# Mutations at the interface of a nanobody and a GGDEF domain-containing protein

The nanobody covers a mostly helical surface on a GGDEF domain-containing protein from Acidobacteriota, where valine, leucine and phenylalanine side chains lie beside several glutamates and a short loop. All structures and binding effects are predictions from modelled interfaces, not measurements.

Target sequence: MSLEEDIREEARKVRRLQVVVSLVMNVVAQSDIPFEEAANLITETRQFALQMFPDKGATYDLIYAPRFRRLMAEKYRIV

Starting nanobody: QVQLQESGGGLVQPGGSLRLSCAASGFDVFLFSMSWVRQAPGEGREWVSSISGITGKKYYADSVKGRFTIARDNVKNTLYLLMDSLKSDDTAVYYCARSIGTRPYSEYKYWGQGTQVTVSS

In silico complex, binder last:
């Protein structure tokens, strides 16, 4: 696979991850779902990211984990 | 509102095949864990298969592994159970459910009405 094809493939994966993160954020924020279901969605989102980017767990945790942590704290009143 | 409607059950000979469908509304099947559970006459509910939300990882009870396939179609918002090599022991009402997990003892938040599968010679 050429370098150009690798770059395009990574870009498609990044876009797909961004869409999934946005969908999960919206569902958690705007739906009446229990904490446990929201936690499952967030856990599954991280596993989805690692399927596409197996070596980027630390990067994912830097970018997205704080956003999810804040959302969950605000929704369910967790400090 | 969440609704689940199963279809595709019927009478089939041993060794036959069926495809069950579960049309979902009120949520995206892509986002949530979904399960198939069956209940034979006079028996308790038996977990059959699950697909995890988002990742789509698939899980099967030992009794159906290799014969059944769980799948989903995100465009049609539909969960499937493809059943091959059917046995008389597979005779049951099959339910689809939105589950909080993918384990055999998961909590099931929403249920369909069920579809009857009968395997007889």
């Amino acid at each position: 696979m050429s370098l150009e094809e690798d770059i395009r493939e990574e870009a498609r994966k990044v876009r797909r991850l961004q869409v999934v993160v946005s969908l999960v954020m919206n569902v958690v924020a705007q739906s009446d779902i229990p904490f446990e279901e929201a936690a499952n969605l967030i856990t599954e989102t991280r596993q989805f990211a690692l399927q596409m980017f197996p070596d980027k767990g630390a990067t994912y945790d830097l970018i997205y984990a704080p956003r999810f942590r804040r959302l969950m704290a605000e929704k369910y009143r967790i400090v | 509102q969440v609704q689940l409607q199963e279809s595709g059950g019927g009478l089939v000979q041993p060794g036959g095949s069926l495809r069950l469908s579960c049309a979902a509304s009120g949520f995206d099947v892509f986002l949530f864990s979904m399960s198939w559970v069956r209940q034979a006459p006079g028996e308790g509910r038996e977990w059959v298969s699950s697909i995890s939300g988002i990742t789509g990882k698939k899980y099967y009870a030992d009794s159906v592994k290799g014969r059944f396939t769980i799948a989903r179609d995100n465009v049609k918002n539909t969960l499937y159970l493809l059943m091959d090599s059917l046995k008389s022991d597979d005779t049951a009402v099959y339910y689809c459910a939105r589950s909080i997990g993918t384990r055999p003892y998961s909590e099931y938040k929403y249920w369909g009405q069920g579809t009857q599968v009968t395997v007889s010679s």

Initially, binder CDR1 meets target V20 and L41, CDR2 covers the helix from target L41 to Q51, and CDR3 reaches target E37 and N40. Each round mutates the baseline, meaning the best design so far.

## CDR2 and CDR1 near target L41

Round 1 tests G53A in CDR2, where the glycine grazes target E44. The predicted affinity class improves, and G53A is kept. The alanine only brushes target L41 and E44, while contacts elsewhere with target L41, Q51 and N40 disappear. Contacts do not explain the gain, though alanine may stiffen the loop.

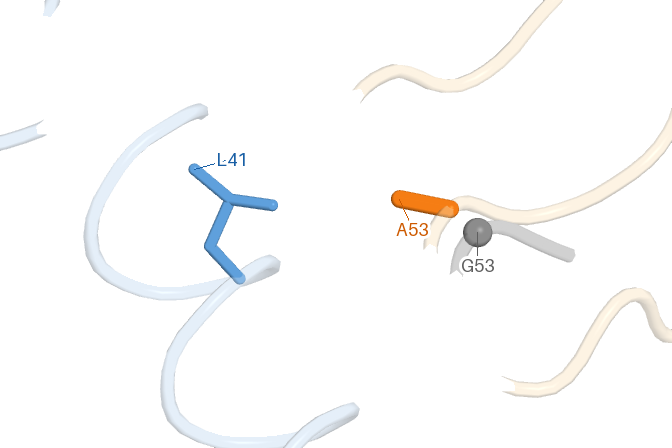
G53A beside target L41, with the old side chain gray, the new one orange and target residues blue. Dashes in these pictures mark polar contacts in a single prediction; the text goes by what most predictions agree on, which may be fewer bonds.

Round 2 tests F32R/A53H. Binder F32 rests against target V27, I33 and E37, and A53 lies near target L41 and E44. Our model suggests that the pair severely hinders recognition, and it is dropped. No reliable binding geometry emerges. Charge in a nonpolar patch or crowding at position 53 could be responsible.

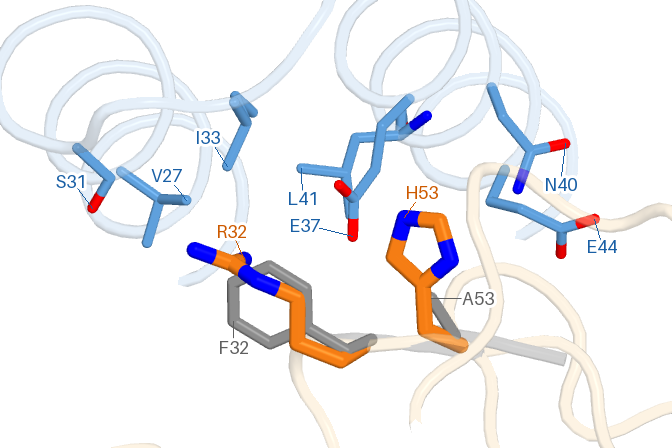
F32R/A53H overlaid on the baseline pose, near target V27, I33, E37, L41 and E44.

## CDR3 at the target loop

Round 3 tests K109L, replacing a lysine that hydrogen-bonds to the backbone of target D32. Its predicted effect is to strengthen binding, and it joins the baseline. Leucine lies against target P34 and E37, and binder T55 regains target Q51. A nonpolar side chain plausibly suits the proline ring better than a charged one.

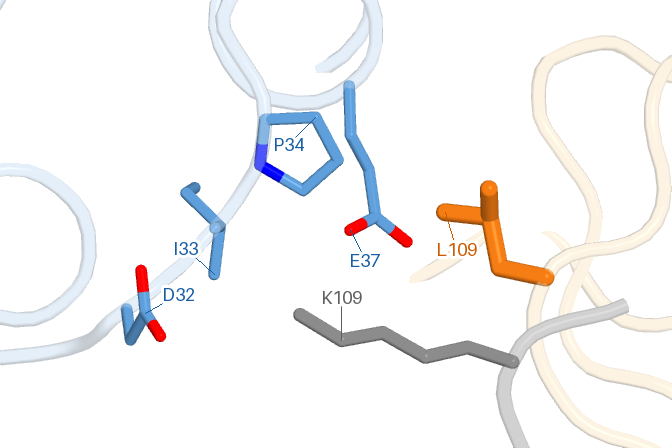
K109L beside target D32, I33, P34 and E37.

Round 4 tests S33A/L109D. Binder S33 hydrogen-bonds to target N40, while L109 covers target P34 and E37. Predicted affinity is heavily compromised, and the baseline stands. The variant cannot be placed with confidence. Alanine cannot keep the hydroxyl's bond and aspartate may repel target E37, but neither effect is isolated.

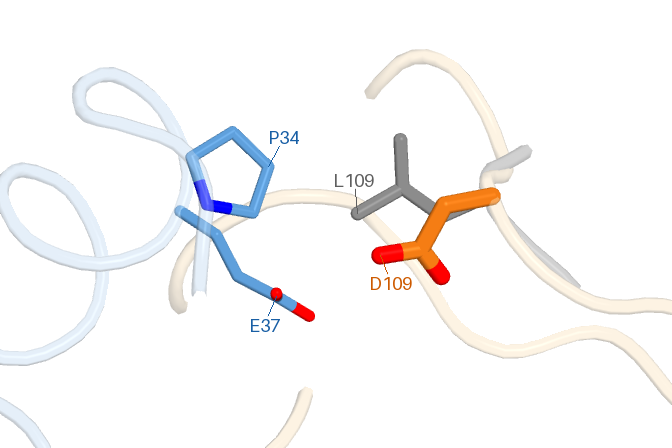
L109D overlaid on the baseline pose, near target P34 and E37.

## CDR1 and CDR3 across the helices

Round 5 tests L31F/I100L, where binder L31 contacts target V27 and I100 contacts target E36 and E37. The model suggests much poorer recognition, so neither mutation is kept. There is no dependable pose to inspect. Both residues remain hydrophobic, which points to size or shape at one or both sites.

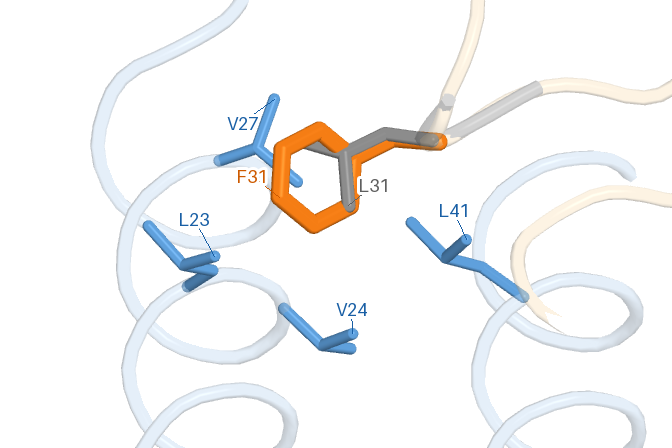
L31F overlaid on the baseline pose, near target L23, V24, V27 and L41.

Round 6 tests F30Y/I100N, changing the ring against target V20 and the isoleucine against target E36 and E37. The pair is predicted to weaken binding greatly and is discarded. Its placement is uncertain. Each mutation adds a polar group that may be costly to bury.

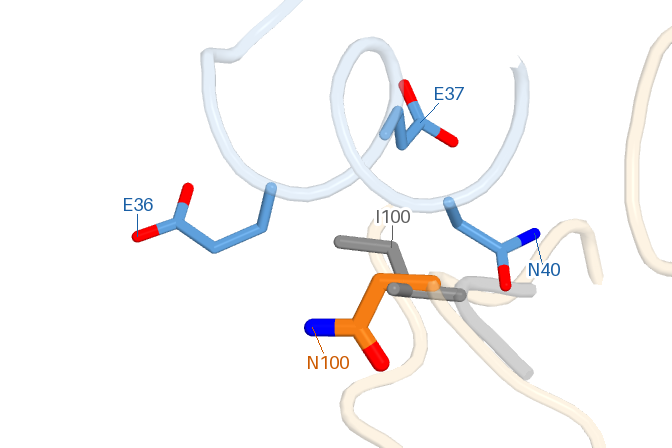
I100N beside target E36, E37 and N40.

## Around target E37 and E44

Round 7 tests A53S/R98P. Binder A53 now sits against target E44, and R98 in CDR3 forms a salt bridge with target E37. The predicted affinity class falls sharply, and the pair is dropped. No convincing complex results. Proline removes the charge and may distort CDR3, although the serine could contribute.

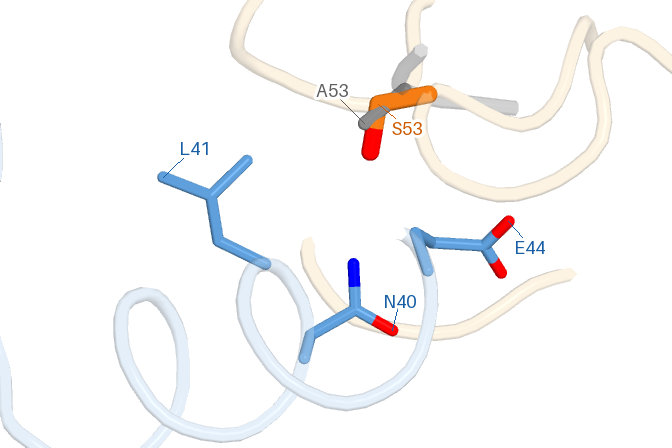
A53S overlaid on the baseline pose, near target N40, L41 and E44.

Round 8 tests R98Q alone, at the same bridge to target E37. Our model suggests that it strongly hinders recognition, so arginine stays. The new contacts cannot be assigned. Glutamine can hydrogen-bond but is shorter and neutral, implying that charge or reach matters here.

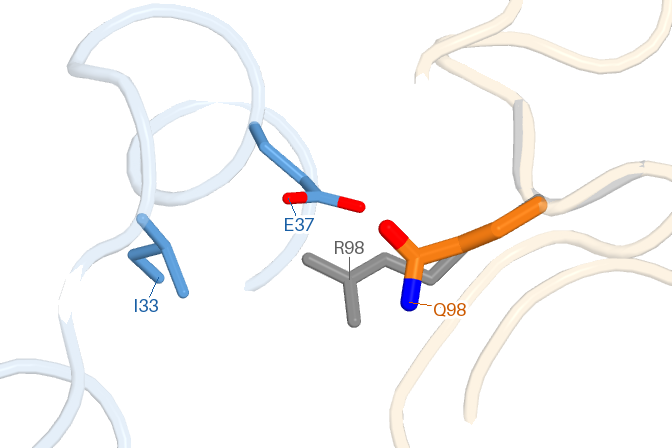
R98Q overlaid on the baseline pose, near target I33 and E37.

Round 9 tests F30R/A53W, at binder positions touching target V20 and E44, respectively. Computed binding is far weaker, and the baseline holds. The model finds no trustworthy arrangement. Arginine is a poor partner for valine, and tryptophan may not fit where alanine does; either could account for the loss.

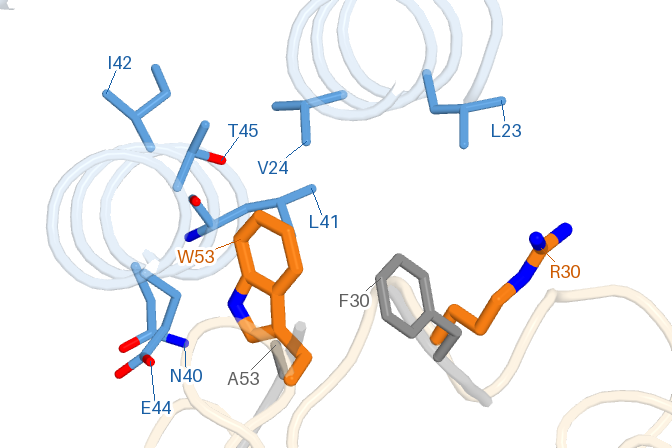
F30R/A53W overlaid on the baseline pose, near target L23, V24, L41, E44 and T45.

## CDR2 near target Q47 and Q51

Round 10 tests K57A, trimming a lysine that skims target Q47 and Q51. Predicted affinity is essentially unaltered, and the mutation is not adopted. Alanine makes no lasting contact, while binder T55 adds packing with target E44 and binder L31 loses target V27. The lysine appears to contribute little.

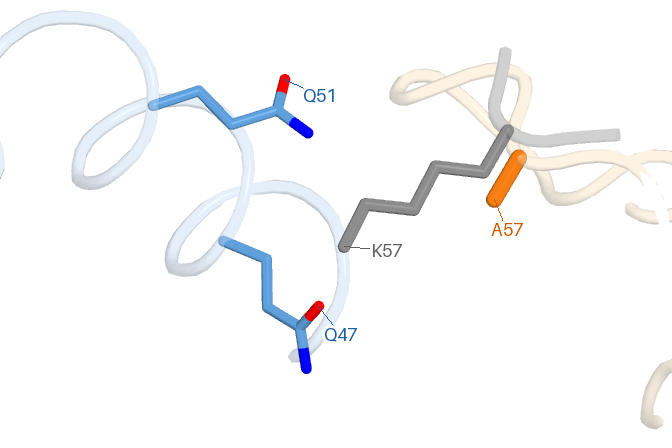
K57A beside target Q47 and Q51.

Round 11 tests T55D. The threonine hydrogen-bonds to target E44 and nestles against target Q47, F48 and Q51. Modelled recognition suffers badly, so threonine remains. No pose is reliable, but aspartate would probably replace a hydrogen-bond donor with a charge that repels target E44.

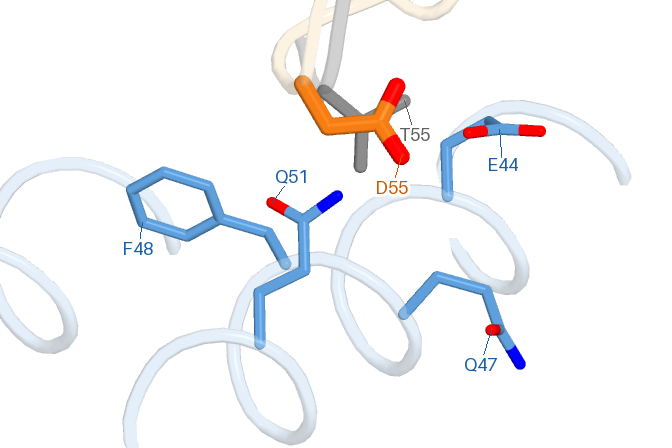
T55D overlaid on the baseline pose, near target E44, Q47, F48 and Q51.

## The helix from target E36 to F48

Round 12 tests R98N, again replacing the arginine paired with target E37. Its expected effect is to weaken binding severely, and it is set aside. The complex is left unresolved. As with glutamine, a neutral amide seems unable to stand in for the salt bridge.

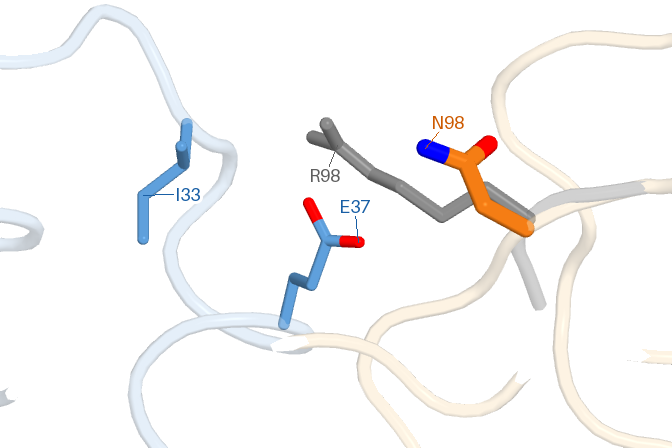
R98N overlaid on the baseline pose, near target I33 and E37.

Round 13 tests I54L/G101S. Binder I54 in CDR2 sits among target V20, L41, E44, T45 and F48, while G101 in CDR3 grazes target N40. The predicted affinity class improves, and both mutations are carried forward.

The new residues keep the same partners. Elsewhere, binder F30 gains target F48, I100 recovers its backbone hydrogen bond to target N40, and R103 forms a salt bridge with target E36. Binder L31 and F32 lose target V27 and I33, respectively. A subtle reseating of the loops may explain the gain, which cannot be assigned to either mutation alone.

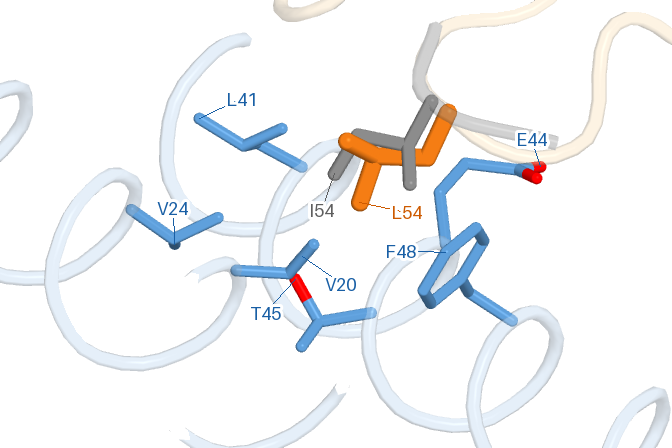
I54L among target V20, V24, L41, E44, T45 and F48.

Round 14 tests S99D, at a CDR3 serine in marginal contact with target E37. The model suggests that it greatly hinders recognition, and serine is retained. No credible geometry is found. The added carboxylate may repel target E37 or compete with it for binder R98.

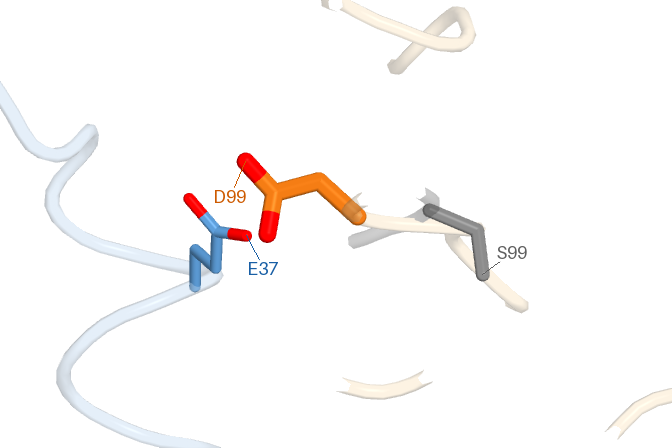
S99D overlaid on the baseline pose, near target E37.

Round 15 tests I100P. The isoleucine contacts target E36 and E37 and makes a backbone hydrogen bond to target N40. The mutation is predicted to weaken binding and is not kept. Proline preserves the target E36 and N40 interactions but loses E37. Binder F32 gains target I33 and binder S33 bonds to target N40, but CDR1 loses contacts with target V20 and L23, and binder T55 loses its bond to target E44. The rigid ring may shift how the whole nanobody sits.

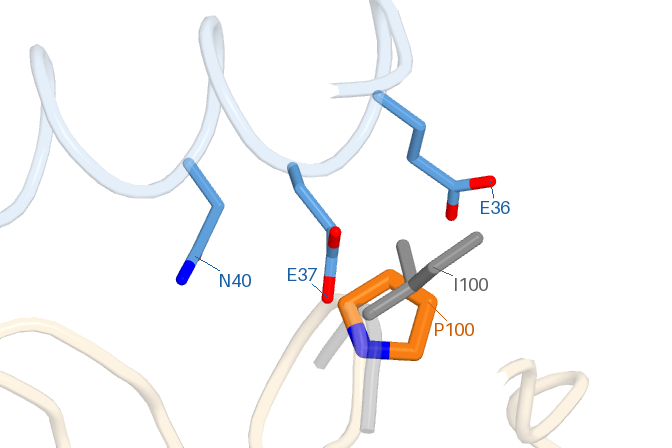
I100P beside target E36, E37 and N40.

## Target P34 and the hydrophobic patch

Round 16 tests E107R, at a CDR3 position with no persistent target contact. Predicted affinity stays in the same class, and the baseline is unchanged. Arginine only brushes target P34, probably too peripheral a contact for the charge reversal to matter.

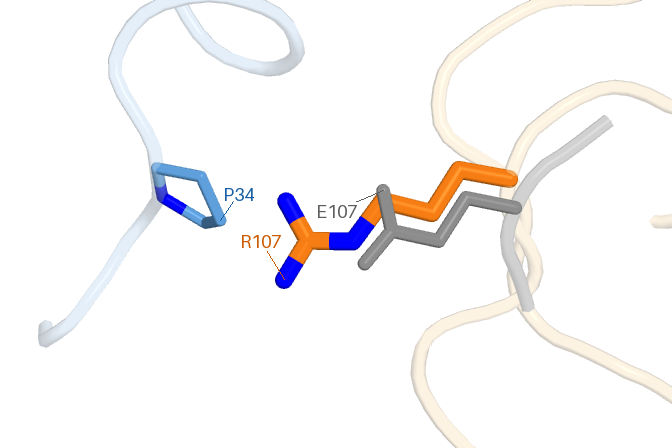
E107R beside target P34.

Round 17 tests L31W/L54D. Binder L31 now touches target L23, and L54 lies among target V20, L41, E44, T45 and F48. Our model suggests far poorer recognition, and the pair is dropped. The variant has no well-defined placement. Burying aspartate beside target E44 is a likely cost, although the bulky tryptophan may also interfere.

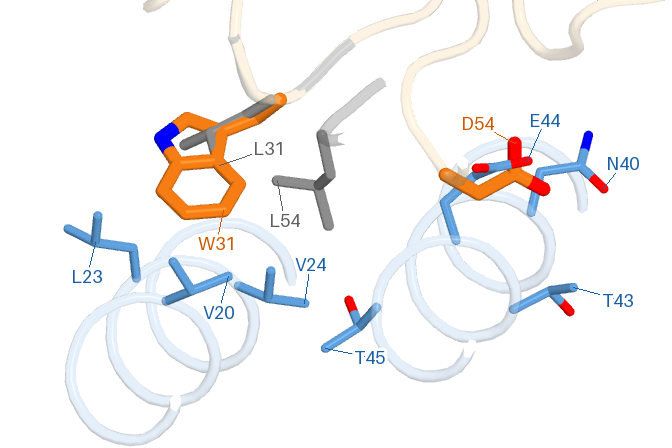
L31W/L54D overlaid on the baseline pose, near target V20, L23, V24, E44 and T45.

Round 18 tests L109I, at the leucine against target P34 and E37. It leaves predicted binding about as it is, so leucine stays. Isoleucine keeps both partners, suggesting that either branched shape serves. Binder R103 loses its bridge to target E36 and binder E107 approaches that like charge, without an evident net penalty.

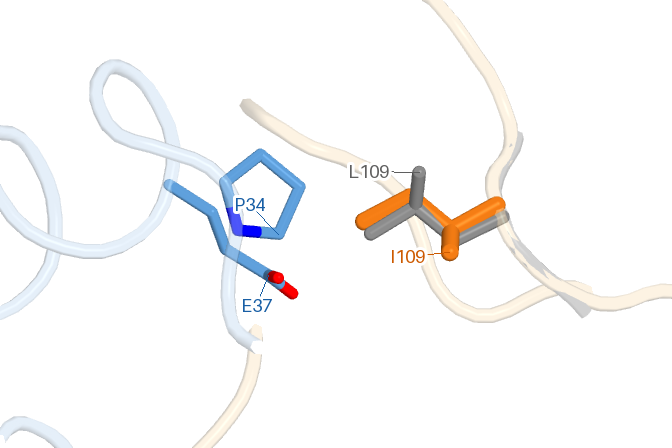
L109I beside target P34 and E37.

## The assembled interface

The best design carries G53A/I54L/G101S/K109L. Its predicted binding is far better than that of the starting nanobody, and its interface is modelled with moderate confidence.

Final nanobody: QVQLQESGGGLVQPGGSLRLSCAASGFDVFLFSMSWVRQAPGEGREWVSSISALTGKKYYADSVKGRFTIARDNVKNTLYLLMDSLKSDDTAVYYCARSISTRPYSEYLYWGQGTQVTVSS

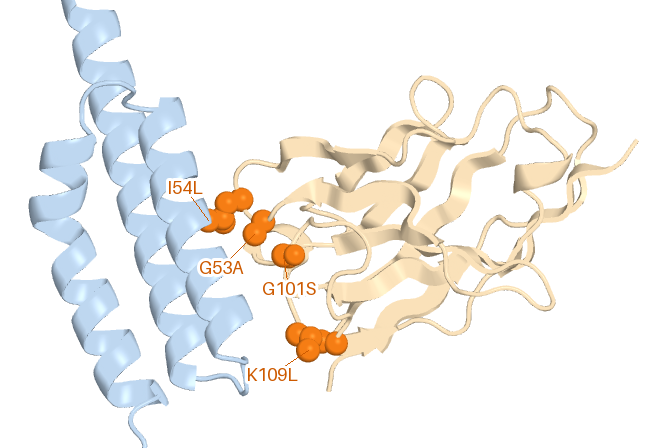
The final complex, with the target pale blue, the binder pale orange and side chains that differ from the start as orange spheres.

The predictions favor a binder that covers the target's hydrophobic patch and complements its glutamates. Nonpolar binder F30, L31, F32 and L54 together cover target V20, L23, V27, L41 and F48, although these binder positions are varied only in pairs. Alanine is preferred to glycine at binder position 53, and T55 supplies a hydroxyl for target E44. In CDR3, the clearest preference is for arginine at 98 facing target E37, alongside isoleucine at 100 and leucine or isoleucine at 109 against target P34. Binder R103 pairs with target E36, though that bridge appears dispensable, and binder positions 57 and 107 tolerate the mutations tried.

The predictions disfavor neutral amides at binder position 98, proline at 100, and aspartate near the target's glutamates, shown individually at 55 and 99 and only in pairs at 54 and 109. Bulky residues at 31 or 53 and arginine at 30 or 32 also look unfavorable, on the weaker evidence of paired mutations.